Interviewer: The target is a protein from Ipomoea resembling the basic form of pathogenesis-related protein 1. Its sequence is: MEFSFLQLTIAIITFAAIAQTSFVQSACDSDCVKGFVAAHNAAREIVGSPPVHWNSTVADFAESYAAKRAADCAPQHSFNQAYGENIALASAELSPADAVKSWMDEKKDYDHKINACVGGMECHHYTQAVWGGSTSIGCARVTCKTGWMFVSCNYYPPGNYMGEKPYN

The binder is a nanobody, numbered sequentially rather than by an antibody scheme, and it starts as: QLQLVESGGGLVQAGGSMRLSCAASGSISNFWMGWHRQAPGKQRELVAAIFDERAFYDDSVKGRFTISRDNTKNTVYLQMNSLKVEDTAVYYCARIDLSSREYDYWGQGTQVTVSS

The predicted pose of the binder on its target:
């Protein structure tokens, strides 16, 4: 074993660099956090929903799930019953503000009087994002193996209960 | 309210092929559409999904199954080749709502049985 010390030193340095790079790529930094929170609260203020706050436990879950999806960008929920969940997928960079905007653009397809999506359209990204009973969020963004971006936000308490309105 | 109706299931020999169809009562453009399956005693699992030209496949079916859509017919297809006994399941078509699984639209399912 002629390489025991030198080979071990090189391997340790290489491993640390790879691990550090991978960790940074999956994290939501302070600008990412501000972007998600500000975009949610701008829309929530319009409808009179209380503001959401970032929660590190919820965000750790969102990061863990997004890391799992990095292999494939599968259009699939986590199925964690503890949280509400919004997902966005894009073929290019999707900022926190743009992800939330894509969910808020569903407002035109939500009829508050009858509490329903209209025209056979999706509206439940919007209703979750403005859900008055949800007080905490945590979000993650990852670039997948495919080059697509996977974005998710989790909400606690969960919203989108059937038969309940997101706000008064 | 969107209705989804699957057809094309049945009995097939291992190594054979089968094509499933899912007819929608309304537009499926600009939505993720998926095929899920549920084997006896197992949880429902996503098999394949499609949005525009982009397709997702579970690793267990990659290279054997092909999802496609015809937006003029509001129809989604699953071409299944080189079928294995472990592909035996009820296959469900879904319009995937990435905000809540409680608001996904599902068909009634079609049985696929692969005999050895």
């Amino acid at each position: 074993m002629e390489f025991s010390f030198l080979q071990l030193t090189i391997a340790i340095i290489t491993f640390a660099a790879i691990a550090q790079t991978s960790f940074v790529q999956s994290a939501c930094d302070s600008d990412c956090v501000k972007g998600f929170v500000a975009a949610h609260n701008a829309a929530r203020e319009i409808v009179g929903s209380p503001p959401v706050h970032w929660n590190s436990t919820v965000a750790d879950f969102a990061e863990s799930y997004a890391a799992k999806r990095a292999a494939d960008c599968a259009p699939q929920h986590s199925f964690n019953q503890a949280y509400g969940e919004n997902i966005a997928l894009a073929s290019a960079e999707l900022s926190p503000a743009d992800a939330v905007k894509s969910w808020m653009d569903e407002k035109k397809d939500y009829d508050h009087k009858i509490n329903a999506c209209v025209g056979g359209m999706e509206c439940h990204h919007y209703t979750q994002a403005v859900w008055g009973g949800s007080t905490s969020i945590g979000c993650a963004r990852v670039t997948c193996k495919t080059g697509w971006m996977f974005v998710s936000c989790n909400y606690y308490p969960p919203g989108n209960y059937m038969g309940e309105k997101p706000y008064n | 309210q969107l209705q989804l109706v699957e057809s094309g299931g049945g009995l097939v020999q291992a190594g054979g092929s089968m094509r499933l169809s899912c007819a929608a009562s309304g537009s499926i453009s600009n939505f993720w559409m998926g095929w899920h399956r549920q084997a006896p005693g197992k949880q429902r699992e996503l098999v394949a999904a499609i949005f525009d030209e982009r397709a997702f496949y579970d690793d267990s079916v990659k290279g054997r199954f092909t999802i496609s859509r015809d937006n003029t017919k509001n129809t989604v297809y699953l071409q299944m080749n080189s079928l294995k006994v472990e592909d035996t399941a009820v296959y469900y078509c879904a319009r995937i709502d990435l905000s809540s699984r409680e608001y996904d639209y599902w068909g009634q399912g079609t049985q696929v049985t692969v005999s050895s």

Where does it sit?

Designer: Across target loops carrying Pro75, His77, Phe79 and Glu122, strands carrying Ile87, Leu89 and Trp148, and a helix carrying His124 and His125. All structures and binding outcomes here are computer predictions, not measurements.

Interviewer: What if the binder's CDR3 loop takes arginine 95 to aspartate, aspartate 97 to glycine and leucine 98 to tyrosine?

Designer: That candidate is predicted to bind more weakly than its parent, the best design so far. In the parent, Arg95 hydrogen-bonds to the target's Gly120 backbone and Asp97 to its His124, while Leu98 rests against its Pro75 and Ile87. The candidate cannot be placed reliably, so which change matters is unclear.

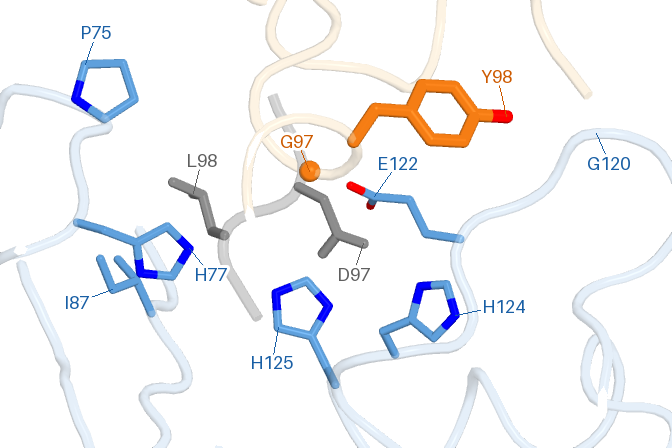
Leucine 98 to tyrosine and aspartate 97 to glycine, overlaid on the parent's pose, with old side chains gray, new ones orange and target residues, including Pro75 and His124, blue. Only one of the repeated predictions is pictured each time, with dashes for its possible hydrogen bonds; the text follows the consensus of the predictions, so the two can differ.

Interviewer: And serine 99 to asparagine alone?

Designer: It is less likely to bind, by the model. Ser99 nestles against target His124 and His125. A longer side chain may fit less easily, though there is no dependable pose to confirm it.

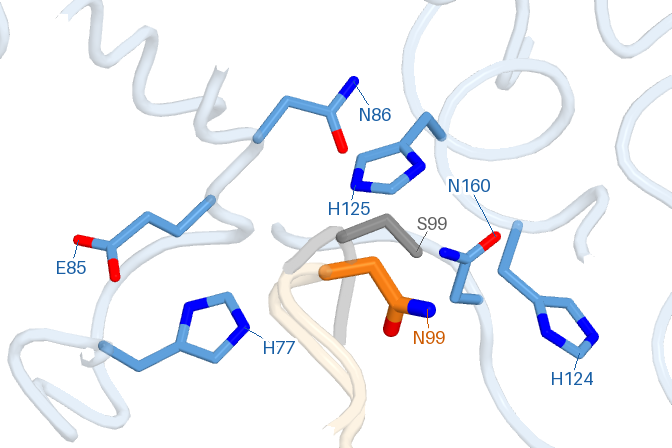
Serine 99 to asparagine, beside target His77, His124 and His125.

Interviewer: What about tryptophan 32 to valine, serine 99 to arginine and arginine 101 to tyrosine?

Designer: Predicted binding is far weaker, and the placement is uncertain. Valine may cover target Pro75 and Leu89 less well than CDR1's Trp32, and arginine may crowd the target histidines around position 99.

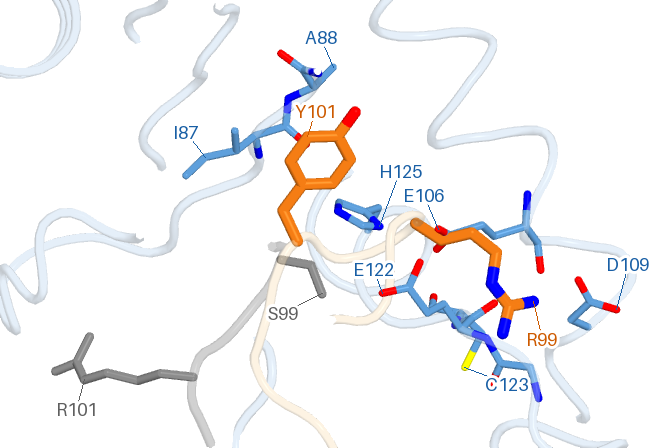
Serine 99 to arginine and arginine 101 to tyrosine on the parent's pose, with target Ile87, Glu122 and His125.

Interviewer: Phenylalanine 31 to serine, with arginine 54 to valine?

Designer: This pair is predicted to bind more weakly. Phe31 in CDR1 lies against target Met121 and Glu122, while Arg54 in CDR2 reaches target Thr146 and Trp148. Both replacements are smaller and could give up contact, but their positions are unresolved.

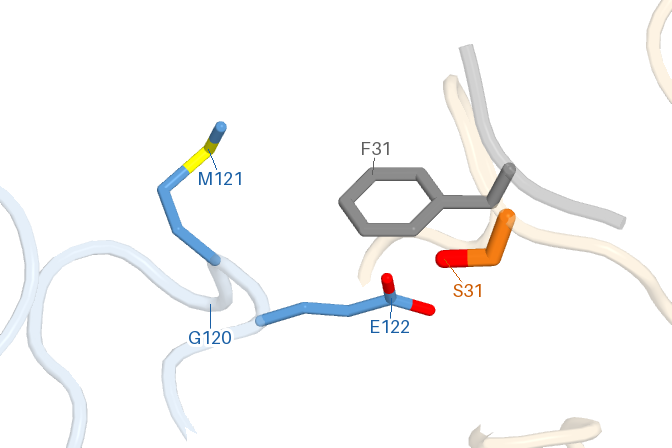
Phenylalanine 31 to serine, near target Met121 and Glu122.

Interviewer: How about phenylalanine 31 to asparagine, leucine 98 to phenylalanine and serine 99 to tryptophan?

Designer: The model makes binding less likely and settles on no clear pose. The parent's Leu98 pairs backbone to backbone with target Ile87, a close approach that two large rings might obstruct.

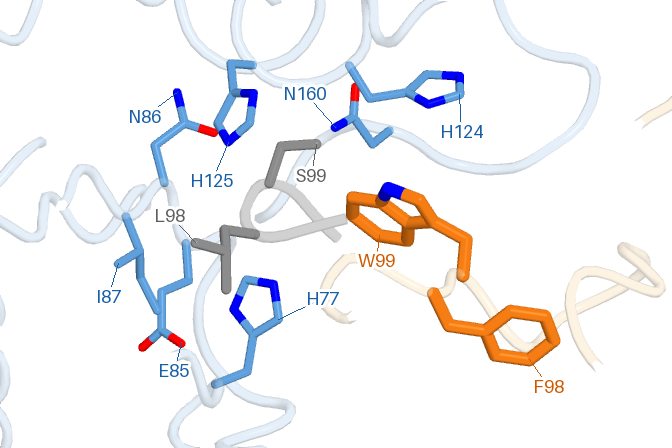
Serine 99 to tryptophan and leucine 98 to phenylalanine on the parent's pose, with target Ile87 and His125.

Interviewer: Tryptophan 32 to tyrosine, plus arginine 101 to proline?

Designer: Weaker binding is predicted. The original residues touch target Pro75 and Leu89, and target Phe79, respectively. With two mutations and no trustworthy structure, neither can be singled out.

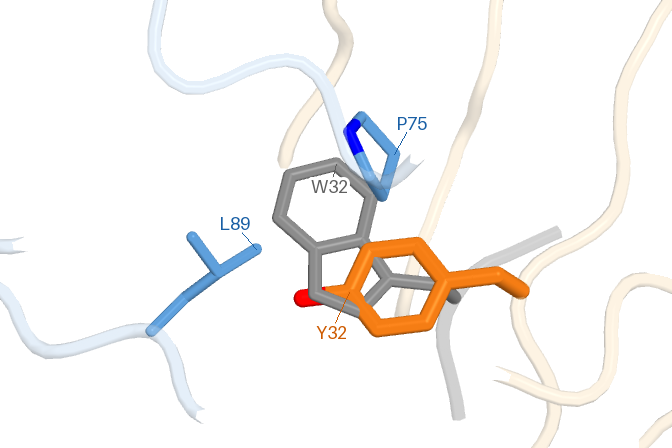
Tryptophan 32 to tyrosine, beside target Pro75 and Leu89.

Interviewer: What of leucine 98 to asparagine, arginine 101 to isoleucine and tyrosine 103 to isoleucine?

Designer: It is expected to bind more weakly. Asparagine puts a polar group where leucine meets nonpolar target side chains, and isoleucine lacks the ring and hydroxyl of Tyr103, which engages target His124 and Asn160. Either could matter, but the new contacts are unknown.

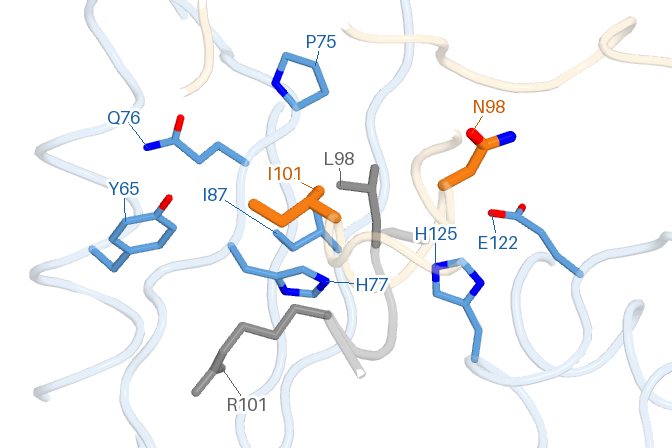
Leucine 98 to asparagine and arginine 101 to isoleucine on the parent's pose, with target Pro75, His77 and Ile87.

Interviewer: And tryptophan 32 to phenylalanine, arginine 54 to phenylalanine and aspartate 97 to serine?

Designer: This candidate is predicted to bind far more tightly and becomes the parent. Asp97 sits near the target's similarly negative Glu122, whereas Ser97 hydrogen-bonds to it. Phe54 loses the bond to target Thr146 but keeps Trp148 and adds Cys73 and Pro75. Phe32 preserves the old contacts, and binder Glu53 now touches target Trp148. Reduced repulsion and added nonpolar contact are plausible reasons, though their shares cannot be separated.

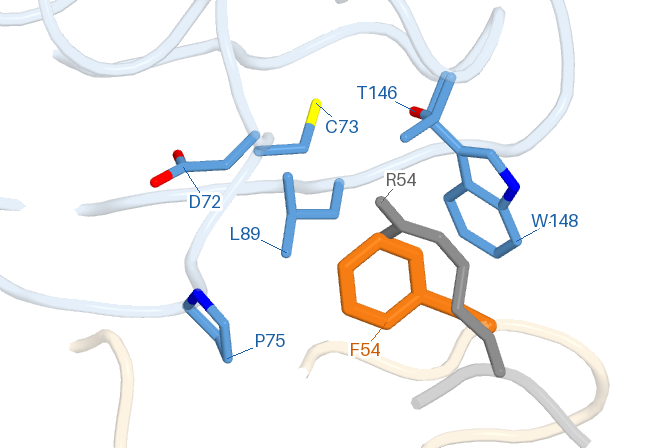
Arginine 54 to phenylalanine, among target Cys73, Pro75, Thr146 and Trp148.

Interviewer: From that parent, what does leucine 98 to phenylalanine do?

Designer: Binding becomes far less likely, by the model. Leu98 fits against target Pro75 and Ile87, its backbone bonding to Ile87 and His125. No convincing pose emerges with phenylalanine, suggesting that shape matters here as well as hydrophobicity.

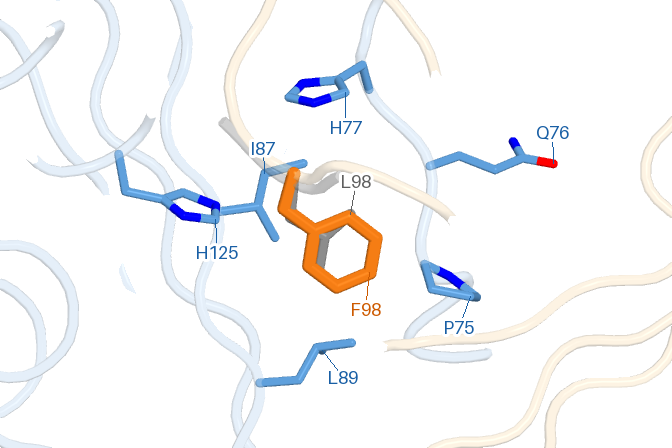
Leucine 98 to phenylalanine, with target Pro75, Ile87 and His125.

Interviewer: Serine 99 to asparagine, serine 100 to alanine and glutamate 102 to arginine?

Designer: They are predicted to weaken binding. Asn99 gains hydrogen bonds to target Asn86 and Asn160, Ala100 pairs with the target's Glu85 backbone, and Arg102 reaches its Met162, while binder Glu53 leaves Trp148. Mostly gains, these contacts do not explain the result.

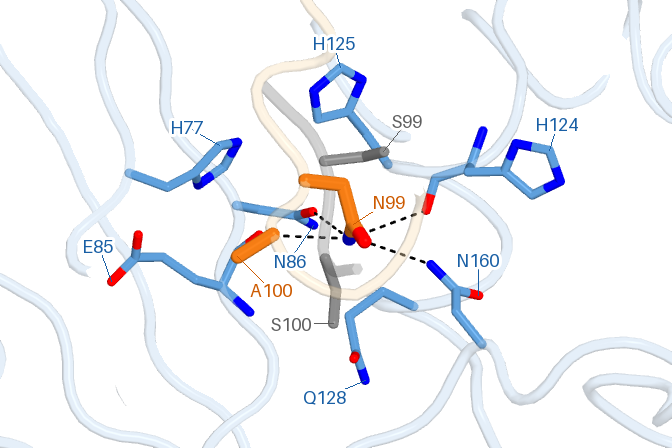
Serine 99 to asparagine and serine 100 to alanine, near target Glu85, Asn86 and Asn160.

Interviewer: What about phenylalanine 31 to glycine, serine 100 to lysine and glutamate 102 to methionine?

Designer: That candidate is predicted to bind far more weakly. Lys100 adds hydrogen bonds to the target backbone, and Met102 only grazes target Tyr161. But Gly31 gives up target Met121 and Glu122, and binder Tyr103 slips off His124. The lost packing may outweigh the new polar contacts.

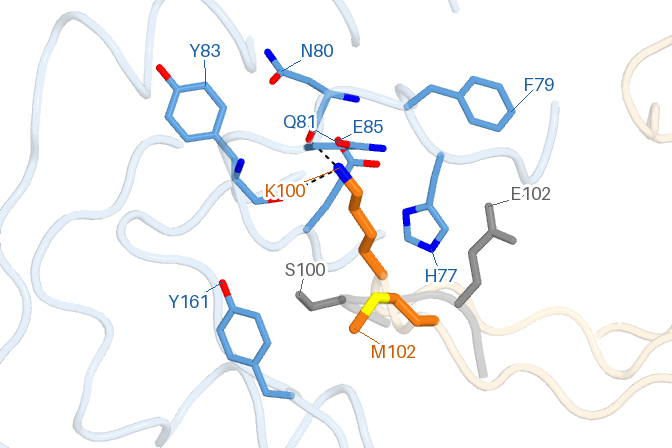
Serine 100 to lysine and glutamate 102 to methionine, with target Asn80, Tyr83, Glu85 and Tyr161.

Interviewer: Phenylalanine 32 to tyrosine, with phenylalanine 54 to histidine?

Designer: This one is less likely to bind, by the model. Tyr32 keeps the same partners, but His54 retains only target Trp148, losing Cys73 and Pro75, and binder Glu53 loses its contact. A smaller, more polar ring may suit this nonpolar patch less well.

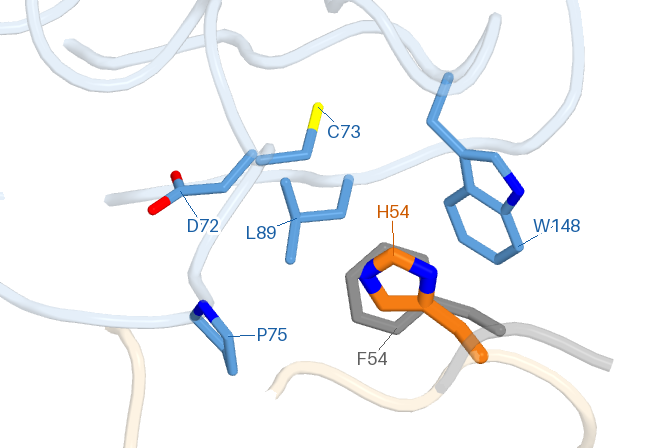
Phenylalanine 54 to histidine, near target Cys73, Pro75 and Trp148.

Interviewer: And serine 99 to leucine, serine 100 to tyrosine and tyrosine 103 to serine?

Designer: Much weaker binding is expected, with no reliable placement. The mutations add bulk beside the target histidines and remove the ring lying on target His124 and Met162, and either could be costly.

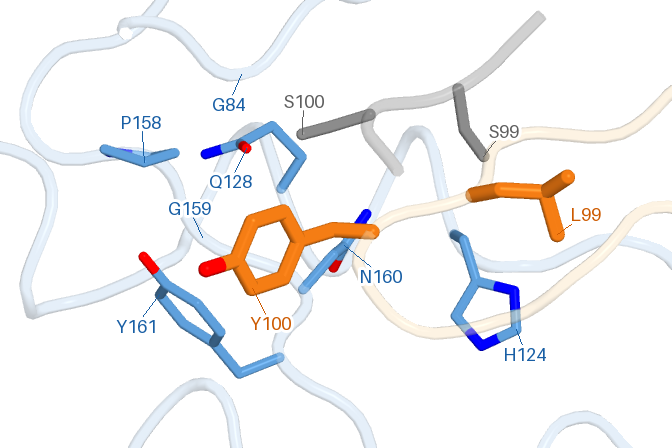
Serine 100 to tyrosine and serine 99 to leucine on the parent's pose, with target His124 and Asn160.

Interviewer: How about serine 97 to phenylalanine, serine 100 to glycine and arginine 101 to tyrosine?

Designer: The model finds binding far less likely. Ser100 and Arg101 make little contact in this parent, whereas Ser97 forms a hydrogen bond to target Glu122 that a phenyl ring cannot. Glycine might also loosen the loop, but the candidate's pose is too uncertain to tell.

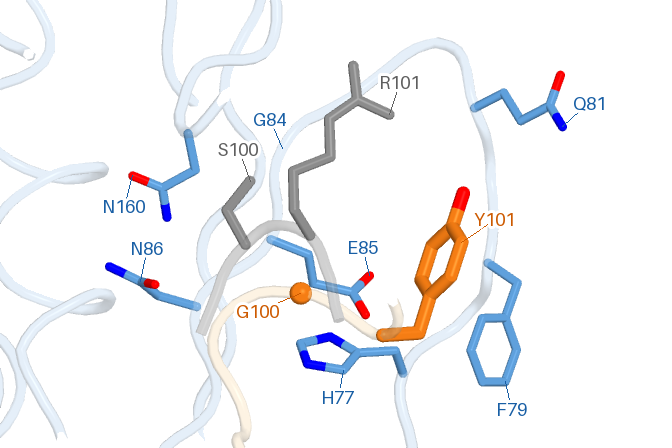
Arginine 101 to tyrosine and serine 100 to glycine on the parent's pose, with target His77, Phe79 and Glu85.

Interviewer: Phenylalanine 32 to tryptophan, phenylalanine 56 to tyrosine and serine 97 to valine?

Designer: Predicted binding is about the same, so the parent stays. Trp32 adds target Trp148, Tyr56 in CDR2 keeps target Asp72, Ala74 and Pro75, and Val97 touches Glu122 without the hydrogen bond. Binder Phe54 loses Cys73 and Pro75, so gains and losses may cancel.

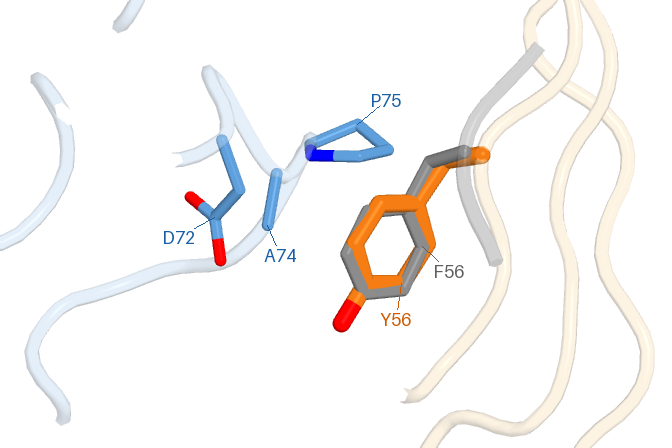
Phenylalanine 56 to tyrosine, beside target Asp72, Ala74 and Pro75.

Interviewer: What does arginine 101 to proline do alone?

Designer: The candidate is predicted to bind far more tightly, and it becomes the parent. Arg101 has no stable partner, whereas Pro101 sits against target His77 and Phe79. Proline stacks well on aromatic rings and may also steady CDR3. Its earlier appearance involves Tyr32 and a different parent, so context seems to matter.

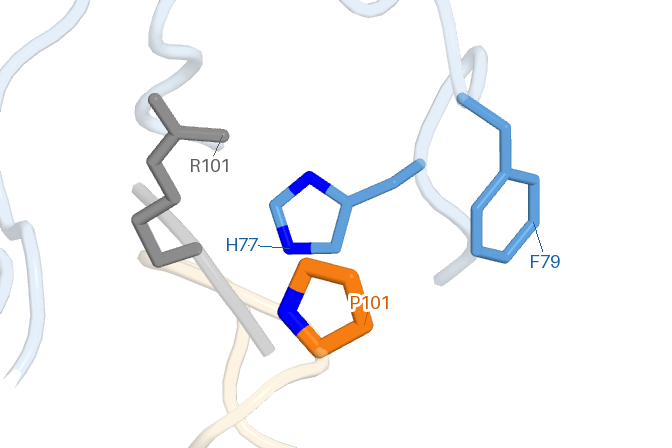
Arginine 101 to proline, with the old binder overlaid on the new pose, beside target His77 and Phe79.

Interviewer: And phenylalanine 32 to tryptophan, with phenylalanine 54 to methionine?

Designer: Tighter binding is predicted, and both are carried forward. Trp32 adds target Trp148 to Pro75 and Leu89. Met54 keeps Trp148 and trades target Cys73 and Pro75 for Leu89, Ala90 and Ser91. Its flexible chain may follow that strand better, but the credit belongs to the pair.

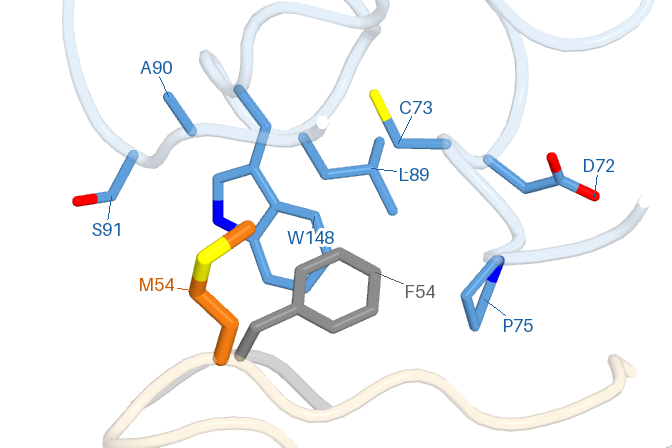
Phenylalanine 54 to methionine, with target Leu89, Ala90, Ser91 and Trp148.

Interviewer: Serine 99 to alanine?

Designer: It is about as likely to bind, by the model, so serine stays. Alanine loses the hydrogen bond to target Glu122 but still fits against His124 and His125, suggesting that small size matters more than the hydroxyl.

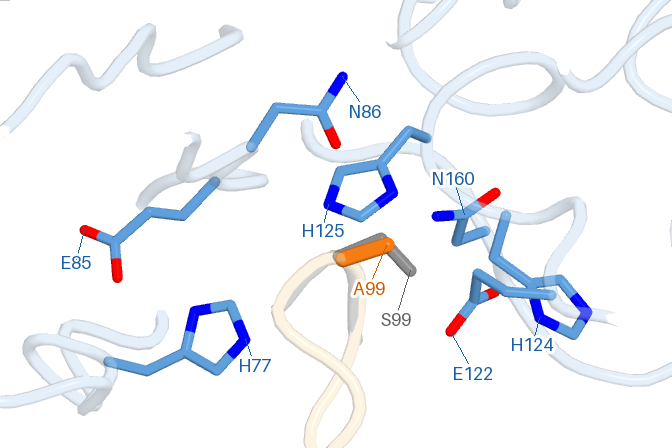
Serine 99 to alanine, beside target Glu122, His124 and His125.

Interviewer: Which design comes out best overall?

Designer: The one carrying arginine 54 to methionine, aspartate 97 to serine and arginine 101 to proline, with Trp32 restored. It has a confidently modelled interface and is predicted to bind far more tightly than the start. Its sequence is: QLQLVESGGGLVQAGGSMRLSCAASGSISNFWMGWHRQAPGKQRELVAAIFDEMAFYDDSVKGRFTISRDNTKNTVYLQMNSLKVEDTAVYYCARISLSSPEYDYWGQGTQVTVSS

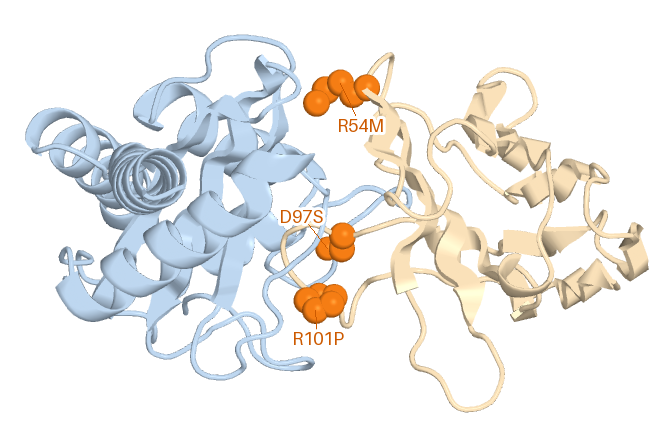
The whole final complex, with the target pale blue, the binder pale orange and side chains that differ from the start as orange spheres.

Interviewer: So what does this target want from a binder?

Designer: The predictions favor nonpolar cover over target Pro75, Leu89 and Trp148, supplied by binder Trp32, Met54 and Phe56, with framework Leu46 and Ala49 also meeting Pro75. They favor keeping the rings of binder Phe31, against target Met121 and Glu122, and Tyr103, against target His124 and Met162, although neither is varied alone.

In CDR3, they favor a small, uncharged residue at 97 near target Glu122, leucine at 98 against Ile87, serine or alanine at 99 against His124 and His125, and proline at 101 against His77 and Phe79, with binder Arg95 still bonding to the Gly120 backbone. They argue against a ring at 98 and larger residues at 99 and, more tentatively, against negative charge at 97 or polar residues at 54. Extra hydrogen bonds alone do not assure tighter predicted binding; a close fit appears to count for more.